# Fitting a minibinder to a carboxymuconolactone decarboxylase-like protein

A surface that mixes opposite charges with aromatic and aliphatic groups poses a problem of placement: a binder must meet each charge with a suitable partner and cover the nonpolar atoms without stranding polar ones. The site studied here, on a carboxymuconolactone decarboxylase-like domain-containing protein from Bacteroidota, presented such a mixture across its helices and loops. Every structure and binding outcome below was computed, and none was measured.

Target sequence: MSTRFRMGHVLPKPYKALVALENTLAEFSLSAVEQEYIRIRASQINGCGYCLDEHFHDALQKGADLQKLVVLAAWREAGDVLTTEEKLIVQITEEVTIMGPDGLPGDTYEKAIALMGQTKVAEIIMCVGVINIWNRIGVSTHLNPVKR

Starting minibinder, 69 residues: MREPDDPTEEELDELEDRLADLARRVGDDADKRRAMRRLHAVQRGGVDAEEVAEIRATIQELRDKLARQ

The two are predicted to dock like this:
């Protein structure tokens, strides 16, 4: 193991707060499978192999369609394999993860509100934020997946 | 700040090695998921003495199952 350190061991209070925040996501109207799409896509963008390995397996356990997971990184070219709503969730994930000068662009936001409503859009944004924190911790500490 | 009964880095390293070995060796999907969940907790840290005791119990249960195969 080439991990630099265990964040939860070195800073237990901030780590426990992050876990507590993560646990609140289980109550969301944003489904467990939709949350895994967010976590997988953000982890691909940020290059977190640990998070990607964990959440790909979690998605399958939660009943995600394998074909959807395979094309997730290429969602713009996924045709009908991803629904319109799923593509928009993944688009928000990219835009909030990369966070260019327009942040979450107004056009994306208005489409999202119209299709999913304010509560679900807030839940997507929160889920993206939380996984981005985990991605940054994992990559910065060289937390790598273990062979299964 | 860590509590006096919290595991040391050395104990966490030991638990991680044992859990990684079990995760590779167990064949049952549910057992593999159990081993992986405990492995992830150890790798991230923040486990207290009570949680370590639960992890050791999981390790023993999985070792006993492998011994019966």

In the starting model, acidic residues on the binder's first helix paired with target Arg6, while its second helix lay against target Tyr50, Glu54, Gln61, Val146 and Arg148. Each trial made replacements in the binder and was compared with the parent sequence, the best design up to that point.

## Trial 1: Met36Gly and Gly46Ala

Met36Gly with Gly46Ala was disfavored by the calculation and was not kept. Binder Met36 had rested against target Arg148, and the loop residue Gly46 had grazed target Gly8, His9 and Lys16. The variant had no reliable docked structure. Glycine removes a packing surface and tends to destabilize helices, while alanine restricts a turn, so either replacement could have been responsible.

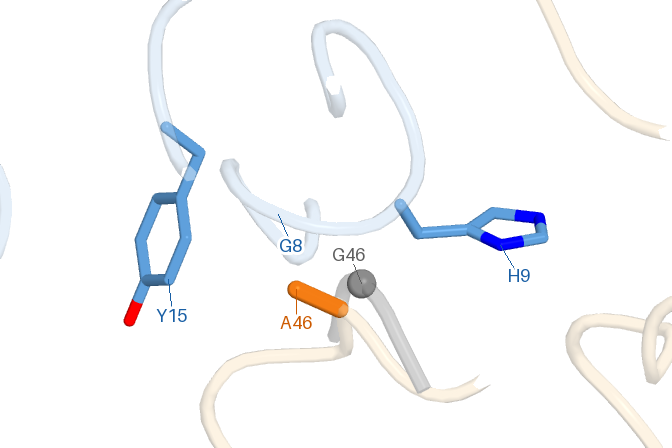
Gly46Ala near target Gly8, His9 and Tyr15, with the old side chain in gray, the new one in orange and target residues in blue. Dashes in these pictures mark polar contacts in a single prediction; some don't hold up in repeat predictions, and the text doesn't count them.

## Trial 2: Ala20Leu and Arg37Lys

Ala20Leu with Arg37Lys scored above the starting design and became the parent sequence. On the first helix, Ala20 had hardly reached target Val146, whereas the longer leucine packed against it. Binder Arg24 also gained a hydrogen bond to the backbone of target Lys147, although Met36 lost its contact with target Arg148. Neither residue at position 37 had a steady partner. Hydrophobic packing was a plausible source of the gain, but the replacements were not tested separately.

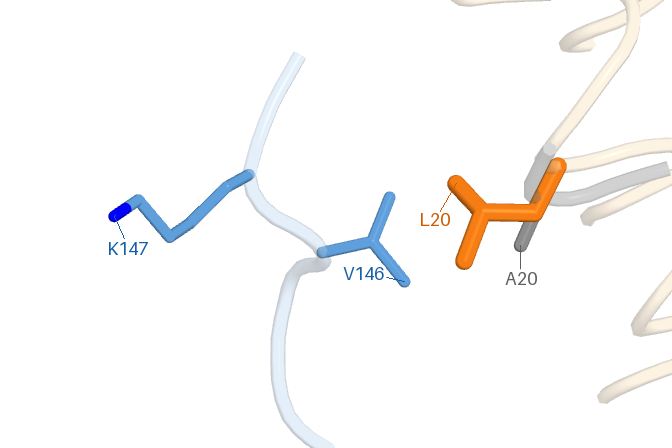
Ala20Leu beside target Val146 and Lys147.

## Trial 3: Arg33Tyr

Arg33Tyr was predicted to bind more tightly and was carried forward. In the parent sequence, this second-helix arginine had only leaned on target Gln61. Tyrosine packed against target His57, Asp58 and Gln61 and hydrogen-bonded to Asp58, suggesting that a broad ring with a polar tip suited the patch. Binder Lys37 now formed salt bridges with target Glu54 and Asp58, and Met36 returned to target Arg148.

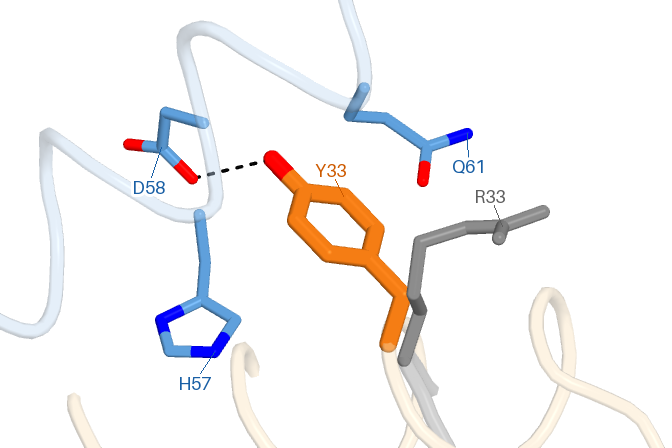
Arg33Tyr with target His57, Asp58 and Gln61.

## Trial 4: Tyr33Ser and Gly45Lys

Tyr33Ser with Gly45Lys came out far behind in the prediction and was discarded. No dependable binding pose emerged. Serine retained a hydroxyl but lacked the ring that had covered target His57, Asp58 and Gln61. Lysine added bulk and charge where the binder loop skirted target Arg6, Gly8, His9 and Tyr15. Both changes may have mattered.

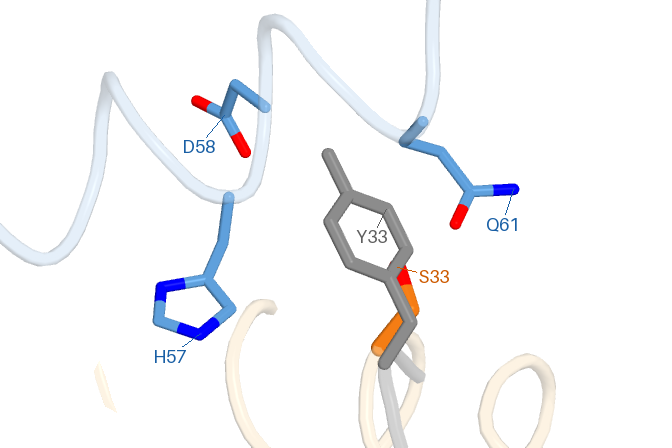
Tyr33Ser, with the variant laid onto the earlier pose beside target His57, Asp58 and Gln61.

## Trial 5: Lys37Arg

Predicted affinity was lower with Lys37Arg, so lysine stayed. Lysine had bridged target Glu54 and Asp58, but arginine paired only with Asp58. Since the charge was unchanged, the compact ammonium group probably fitted between these carboxylates better than the flat guanidinium group did.

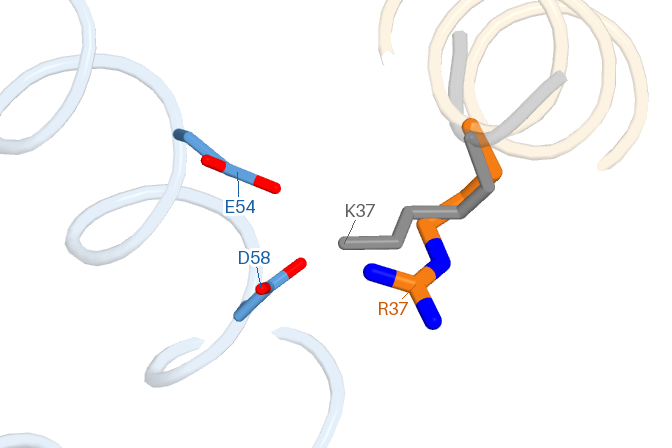
Lys37Arg near target Glu54 and Asp58.

## Trial 6: Gln43Met and Arg44Glu

Gln43Met with Arg44Glu was favored by the calculation, and both entered the parent sequence. At the end of the second helix, Gln43 had packed against and hydrogen-bonded to target Tyr50. Methionine gave up that bond but spread over target Tyr50, Leu143 and Val146, a suitably nonpolar setting, and gained a backbone hydrogen bond to target Arg6.

Arg44 had formed a salt bridge with target Glu54 and touched Leu143. Glutamate lost both and brought like charges together, yet it hydrogen-bonded to target Tyr15 and Tyr50 while keeping the backbone bond to Gly8. In the binder loop, Gly45 gained a backbone bond to target His9 as Gly46 lost one to target Gly8. The new contacts apparently outweighed the losses, though neither replacement could be credited alone.

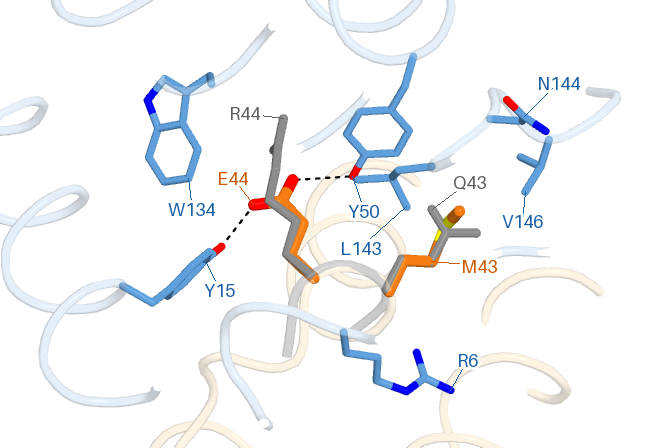
Gln43Met and Arg44Glu among target Arg6, Tyr15, Tyr50, Leu143 and Val146.

## Trial 7: Met1Gln and His40Asn

Met1Gln with His40Asn scored about level with the parent sequence and was not adopted. At the binder's amino terminus, glutamine packed on target Leu11 and Pro12, where methionine had only brushed Pro12 and Lys13. Asn40 preserved histidine's packing and backbone bond with target Tyr50 and added a hydrogen bond to it, but lost contact with target Glu54. These small exchanges may have canceled.

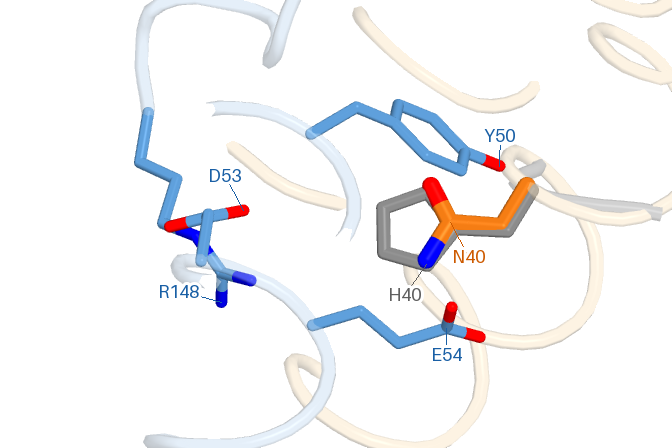
His40Asn near target Tyr50, Asp53 and Glu54.

## Trial 8: Met36Gln

Met36Gln was predicted to bind much more weakly and was rejected. Methionine had packed between target Val146 and Arg148. Glutamine kept the Arg148 contact and hydrogen-bonded to target His57, but no longer covered Val146. Because the side chains are similar in length, polarity was the likely difficulty: the new bond may not have repaid the lost packing and the cost of stripping water from an amide.

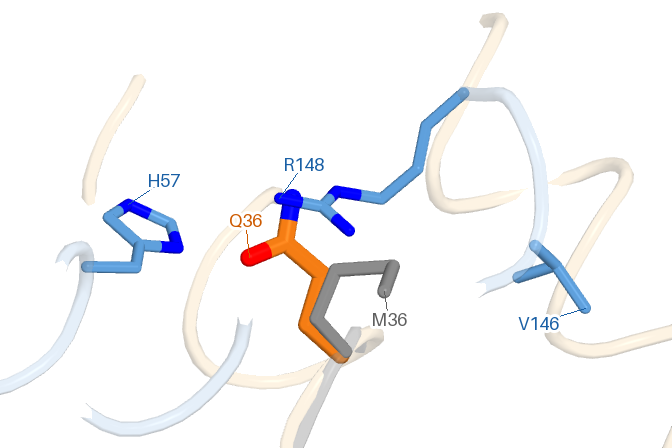
Met36Gln with target His57, Val146 and Arg148.

## Trial 9: Glu9Asp and Leu12Phe

Glu9Asp with Leu12Phe scored far below the parent sequence and was dropped. Binder Glu9 had formed a salt bridge with target Arg6 and touched target His9, while Leu12 had packed against both. The variant could not be placed with confidence. A shorter acid might have fallen short of the arginine, or a rigid ring might have crowded it.

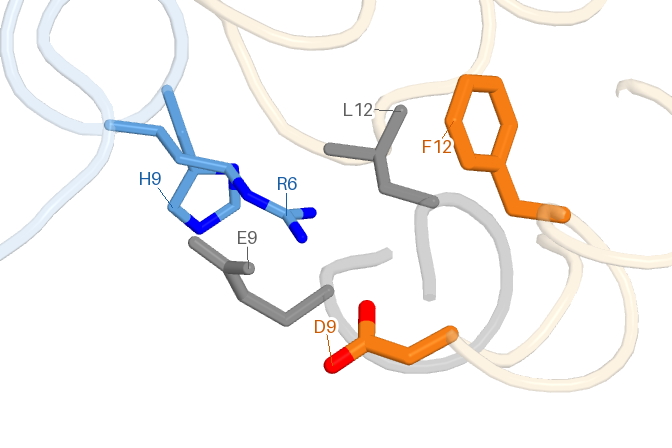
Glu9Asp and Leu12Phe beside target Arg6 and His9.

## Trial 10: Ala23Val

Predicted affinity was essentially unchanged by Ala23Val, and alanine was retained. Valine reached target Arg148 from a first-helix position that had lacked a steady contact. Meanwhile, binder Glu9 traded packing on target His9 for a hydrogen bond, and Met43 lost its backbone bond to target Arg6. An added contact thus brought no evident net benefit.

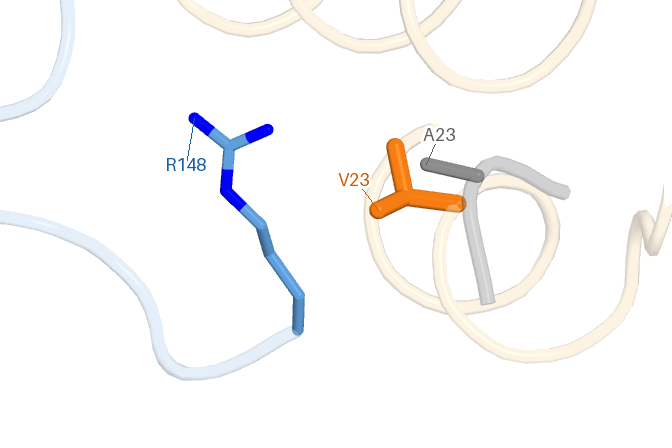
Ala23Val next to target Arg148.

## Trial 11: Leu12Phe

Leu12Phe alone was strongly disfavored by the calculation and was not kept. Again no reliable pose was found, so this replacement sufficed for a loss like that in trial 9, leaving the effect of Glu9Asp unknown. Both side chains are hydrophobic, which suggested that leucine's size and shape mattered to its fit against target Arg6 and His9.

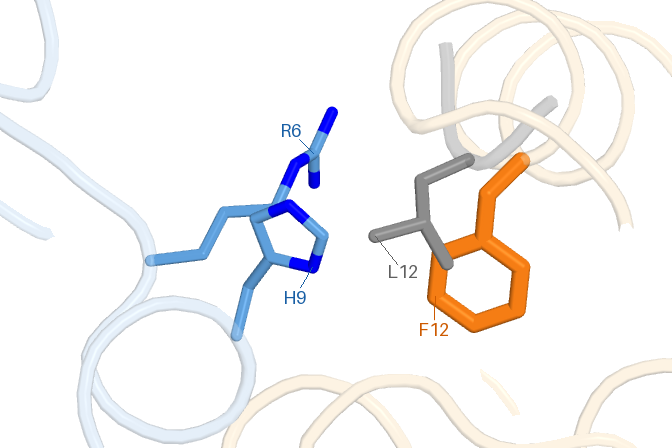
Leu12Phe, with the variant laid onto the earlier pose beside target Arg6 and His9.

## Trial 12: Arg2Lys and Leu12Arg

Arg2Lys with Leu12Arg fell far behind in the prediction and was discarded. Binder Arg2 had hydrogen-bonded to target His9 and packed on His9 and Pro12, whereas lysine made no lasting contact. Arg12 only grazed target His9, and binder Glu9 and Asp13 lost their salt bridges to target Arg6. A new positive charge beside that arginine may have upset the acidic cluster, although Arg2Lys could also have contributed.

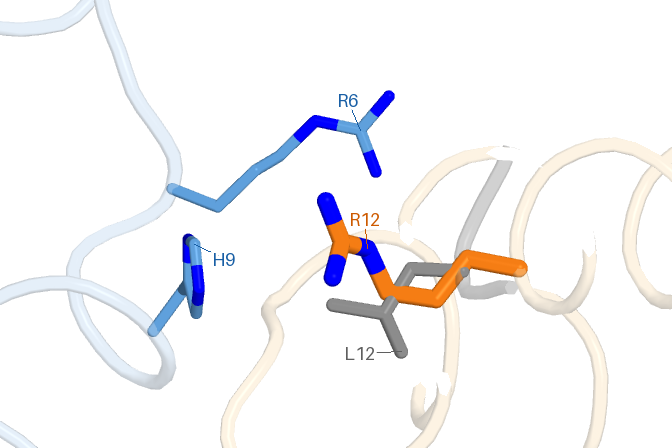
Leu12Arg near target Arg6 and His9.

## Trial 13: Arg24Asp and Met43Asp

Predicted affinity was much lower for Arg24Asp with Met43Asp, and neither was retained. The docked arrangement was too uncertain to interpret. Aspartate at position 24 could not donate the hydrogen bond that arginine had made to the backbone of target Lys147. At position 43, it would have put a charge where methionine covered target Tyr50, Leu143 and Val146, probably a poor setting for a carboxylate.

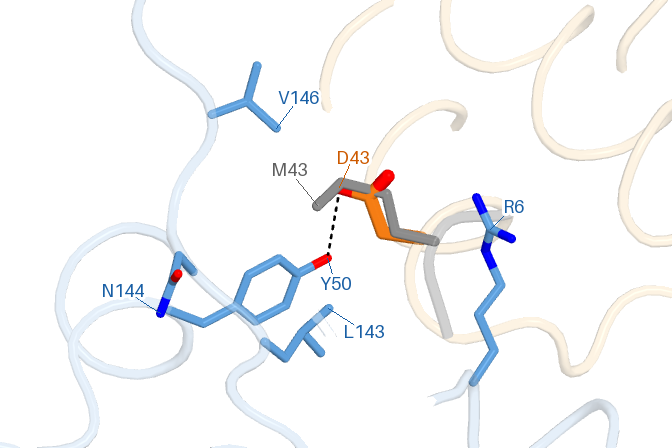
Met43Asp with target Arg6, Tyr50, Leu143 and Val146.

## Trial 14: Asp13Gln and Tyr33Asn

Asp13Gln with Tyr33Asn scored well below the parent sequence, a large loss, and was set aside. No trustworthy pose was obtained. Glutamine removed a charge that had paired with target Arg6, while asparagine removed the ring that had rested on target Asp58 and Gln61. With separate parts of the interface altered, the loss could not be assigned to either.

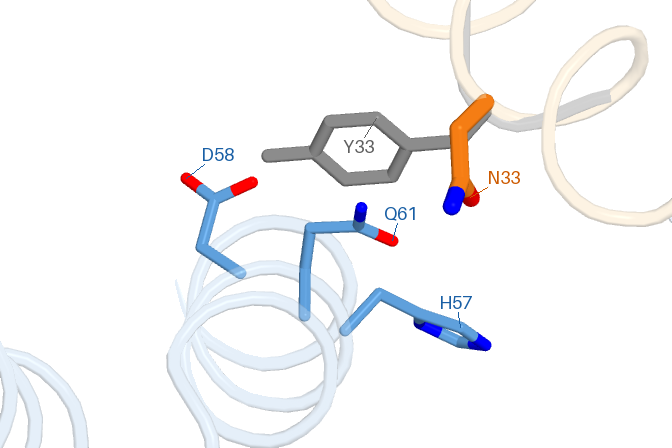
Tyr33Asn, with the variant laid onto the earlier pose beside target His57, Asp58 and Gln61.

## Trial 15: Glu16Val and Met43Thr

Glu16Val with Met43Thr was predicted to bind more weakly and was not carried forward. Valine made only a glancing contact with target Arg6, where glutamate had formed a salt bridge. Threonine kept the backbone bond to Arg6 but lost methionine's packing on target Tyr50, Leu143 and Val146. Both short, branched side chains apparently lacked the reach of those they replaced.

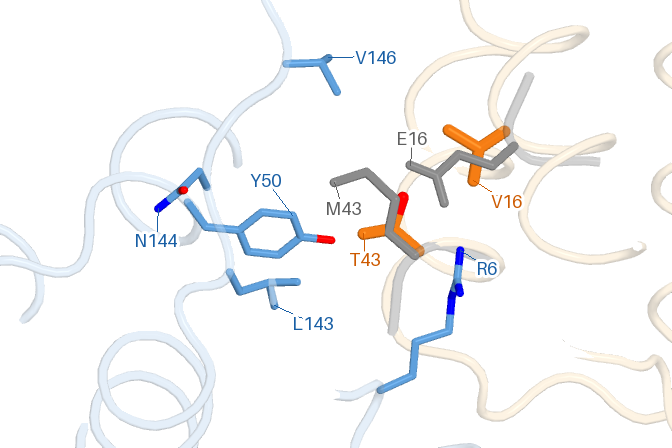
Glu16Val and Met43Thr with target Arg6, Tyr50, Leu143 and Val146.

## Trial 16: Lys37Tyr and His40Gln

Lys37Tyr with His40Gln came out behind in the prediction and was rejected. Glutamine reproduced histidine's contacts with target Tyr50 and Glu54, but tyrosine found no steady partner in place of lysine's salt bridges to target Glu54 and Asp58. Binder Met43 also lost its backbone bond to target Arg6. The missing charge was the likelier cause, in keeping with trial 5, though it was not isolated here.

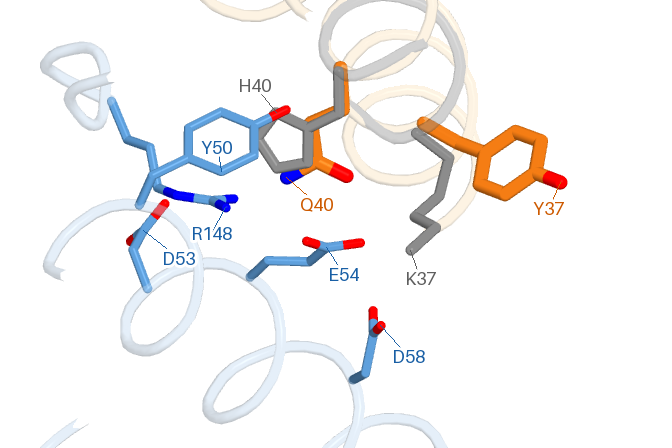
Lys37Tyr and His40Gln near target Tyr50, Glu54 and Asp58.

## Trial 17: Arg2Ser and Leu12Glu

Arg2Ser with Leu12Glu was disfavored by the calculation and was dropped. Serine lost arginine's contacts with target His9 and Pro12. Glu12 packed against target Arg6 and formed a salt bridge with it, but no longer touched His9. Binder Glu9 and Met43 lost their bonds to target Arg6, and Glu51 lost its salt bridge to target Lys16, although Arg24 gained packing on target Arg148. The added acid seemed to displace an existing partner of Arg6 rather than reinforce the cluster.

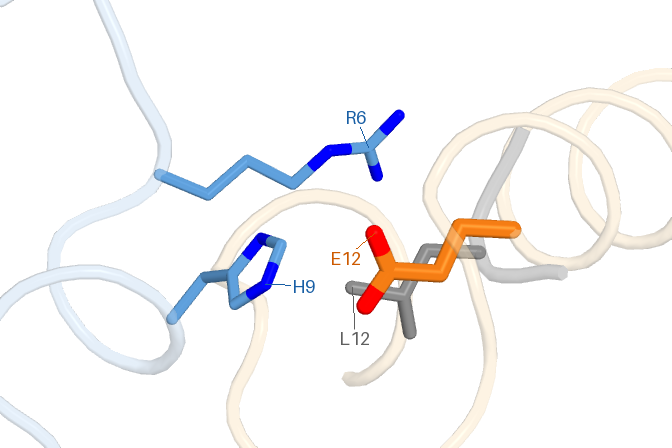
Leu12Glu beside target Arg6 and His9.

## Trial 18: Asp13Tyr and Gly45Tyr

Asp13Tyr with Gly45Tyr was predicted to bind far more weakly and was not kept. Tyr13 scarcely met target Arg6, to which aspartate had been paired. Tyr45 packed on target Tyr15 but lost glycine's backbone bond to target His9. Binder Arg2 also left His9 and Glu9 lost its salt bridge to target Arg6, while Met43 gained packing on Arg6. The new packing seemingly could not offset the disrupted polar network.

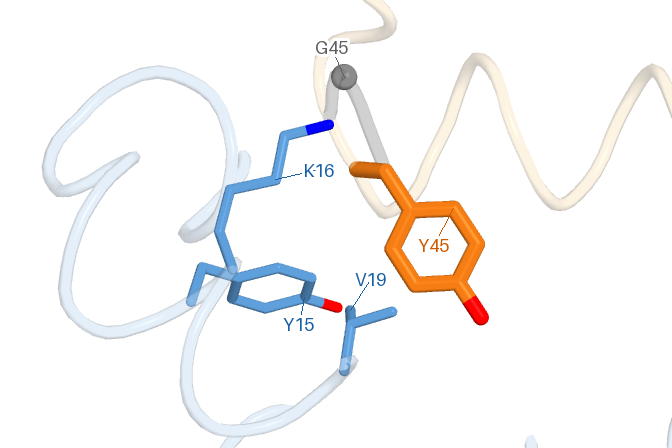
Gly45Tyr, with the old binder laid onto the new pose near target Tyr15, Lys16 and Val19.

## Trial 19: Glu9Gln and Gly45Ser

Glu9Gln with Gly45Ser scored far below the parent sequence and was discarded. Neutral glutamine lost the salt bridge to target Arg6 and only brushed target His9. Even the small serine gave up glycine's backbone bond to His9, touching target Tyr15 instead. Binder Arg2 left target His9 and Leu12 left target Arg6, despite new packing by Arg24, Tyr33 and Met43. The loop may need glycine's conformational freedom, but every replacement at position 45 had been accompanied by another.

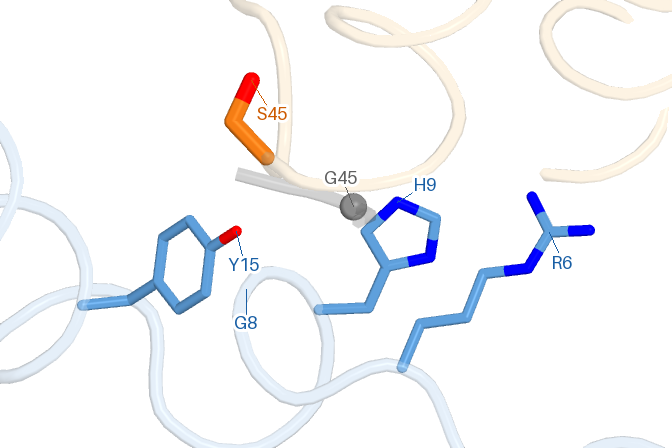
Gly45Ser with target Arg6, Gly8, His9 and Tyr15.

## What the predictions favored

The best design came from trial 6 and carried Ala20Leu, Arg33Tyr, Arg37Lys, Gln43Met and Arg44Glu. It scored far above the starting design, with a confidently modelled interface.

Final sequence: MREPDDPTEEELDELEDRLLDLARRVGDDADKYRAMKRLHAVMEGGVDAEEVAEIRATIQELRDKLARQ

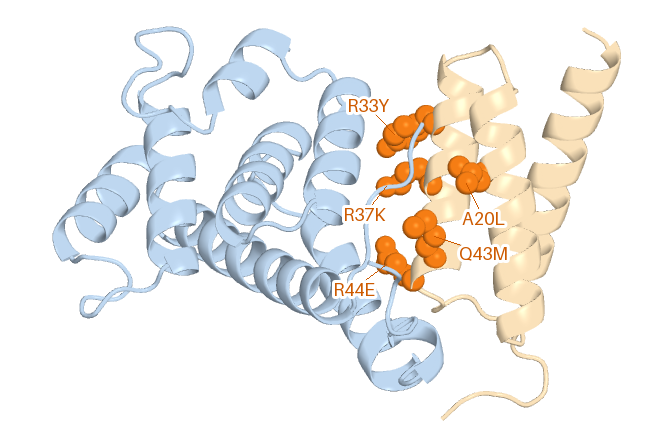
The final complex, with the target in pale blue, the binder in pale orange and side chains that differ from the start as orange spheres.

Around target Arg6 and His9, the predictions favored acids at binder positions 9, 13 and 16, arginine at 2 and leucine at 12. Target Val146 was best covered by nonpolar side chains, with Leu20, Met36, Leu39 and Met43 converging on it, while Arg24 bonded to the adjacent backbone. The acidic stretch of the target helix suited tyrosine at 33 and lysine at 37. Binder Glu44 engaged target Tyr15 and Tyr50, and glycines at 45 and 46 accompanied close backbone contact. Positions 1, 23 and 40 appeared more tolerant.

Single replacements gave the firmest guidance, supporting Tyr33 and arguing against phenylalanine at 12, glutamine at 36 and arginine at 37. Paired replacements further suggested avoiding loss of the acids around target Arg6, charge at 12, small side chains at 33, short polar ones at 43 and any side chain at 45.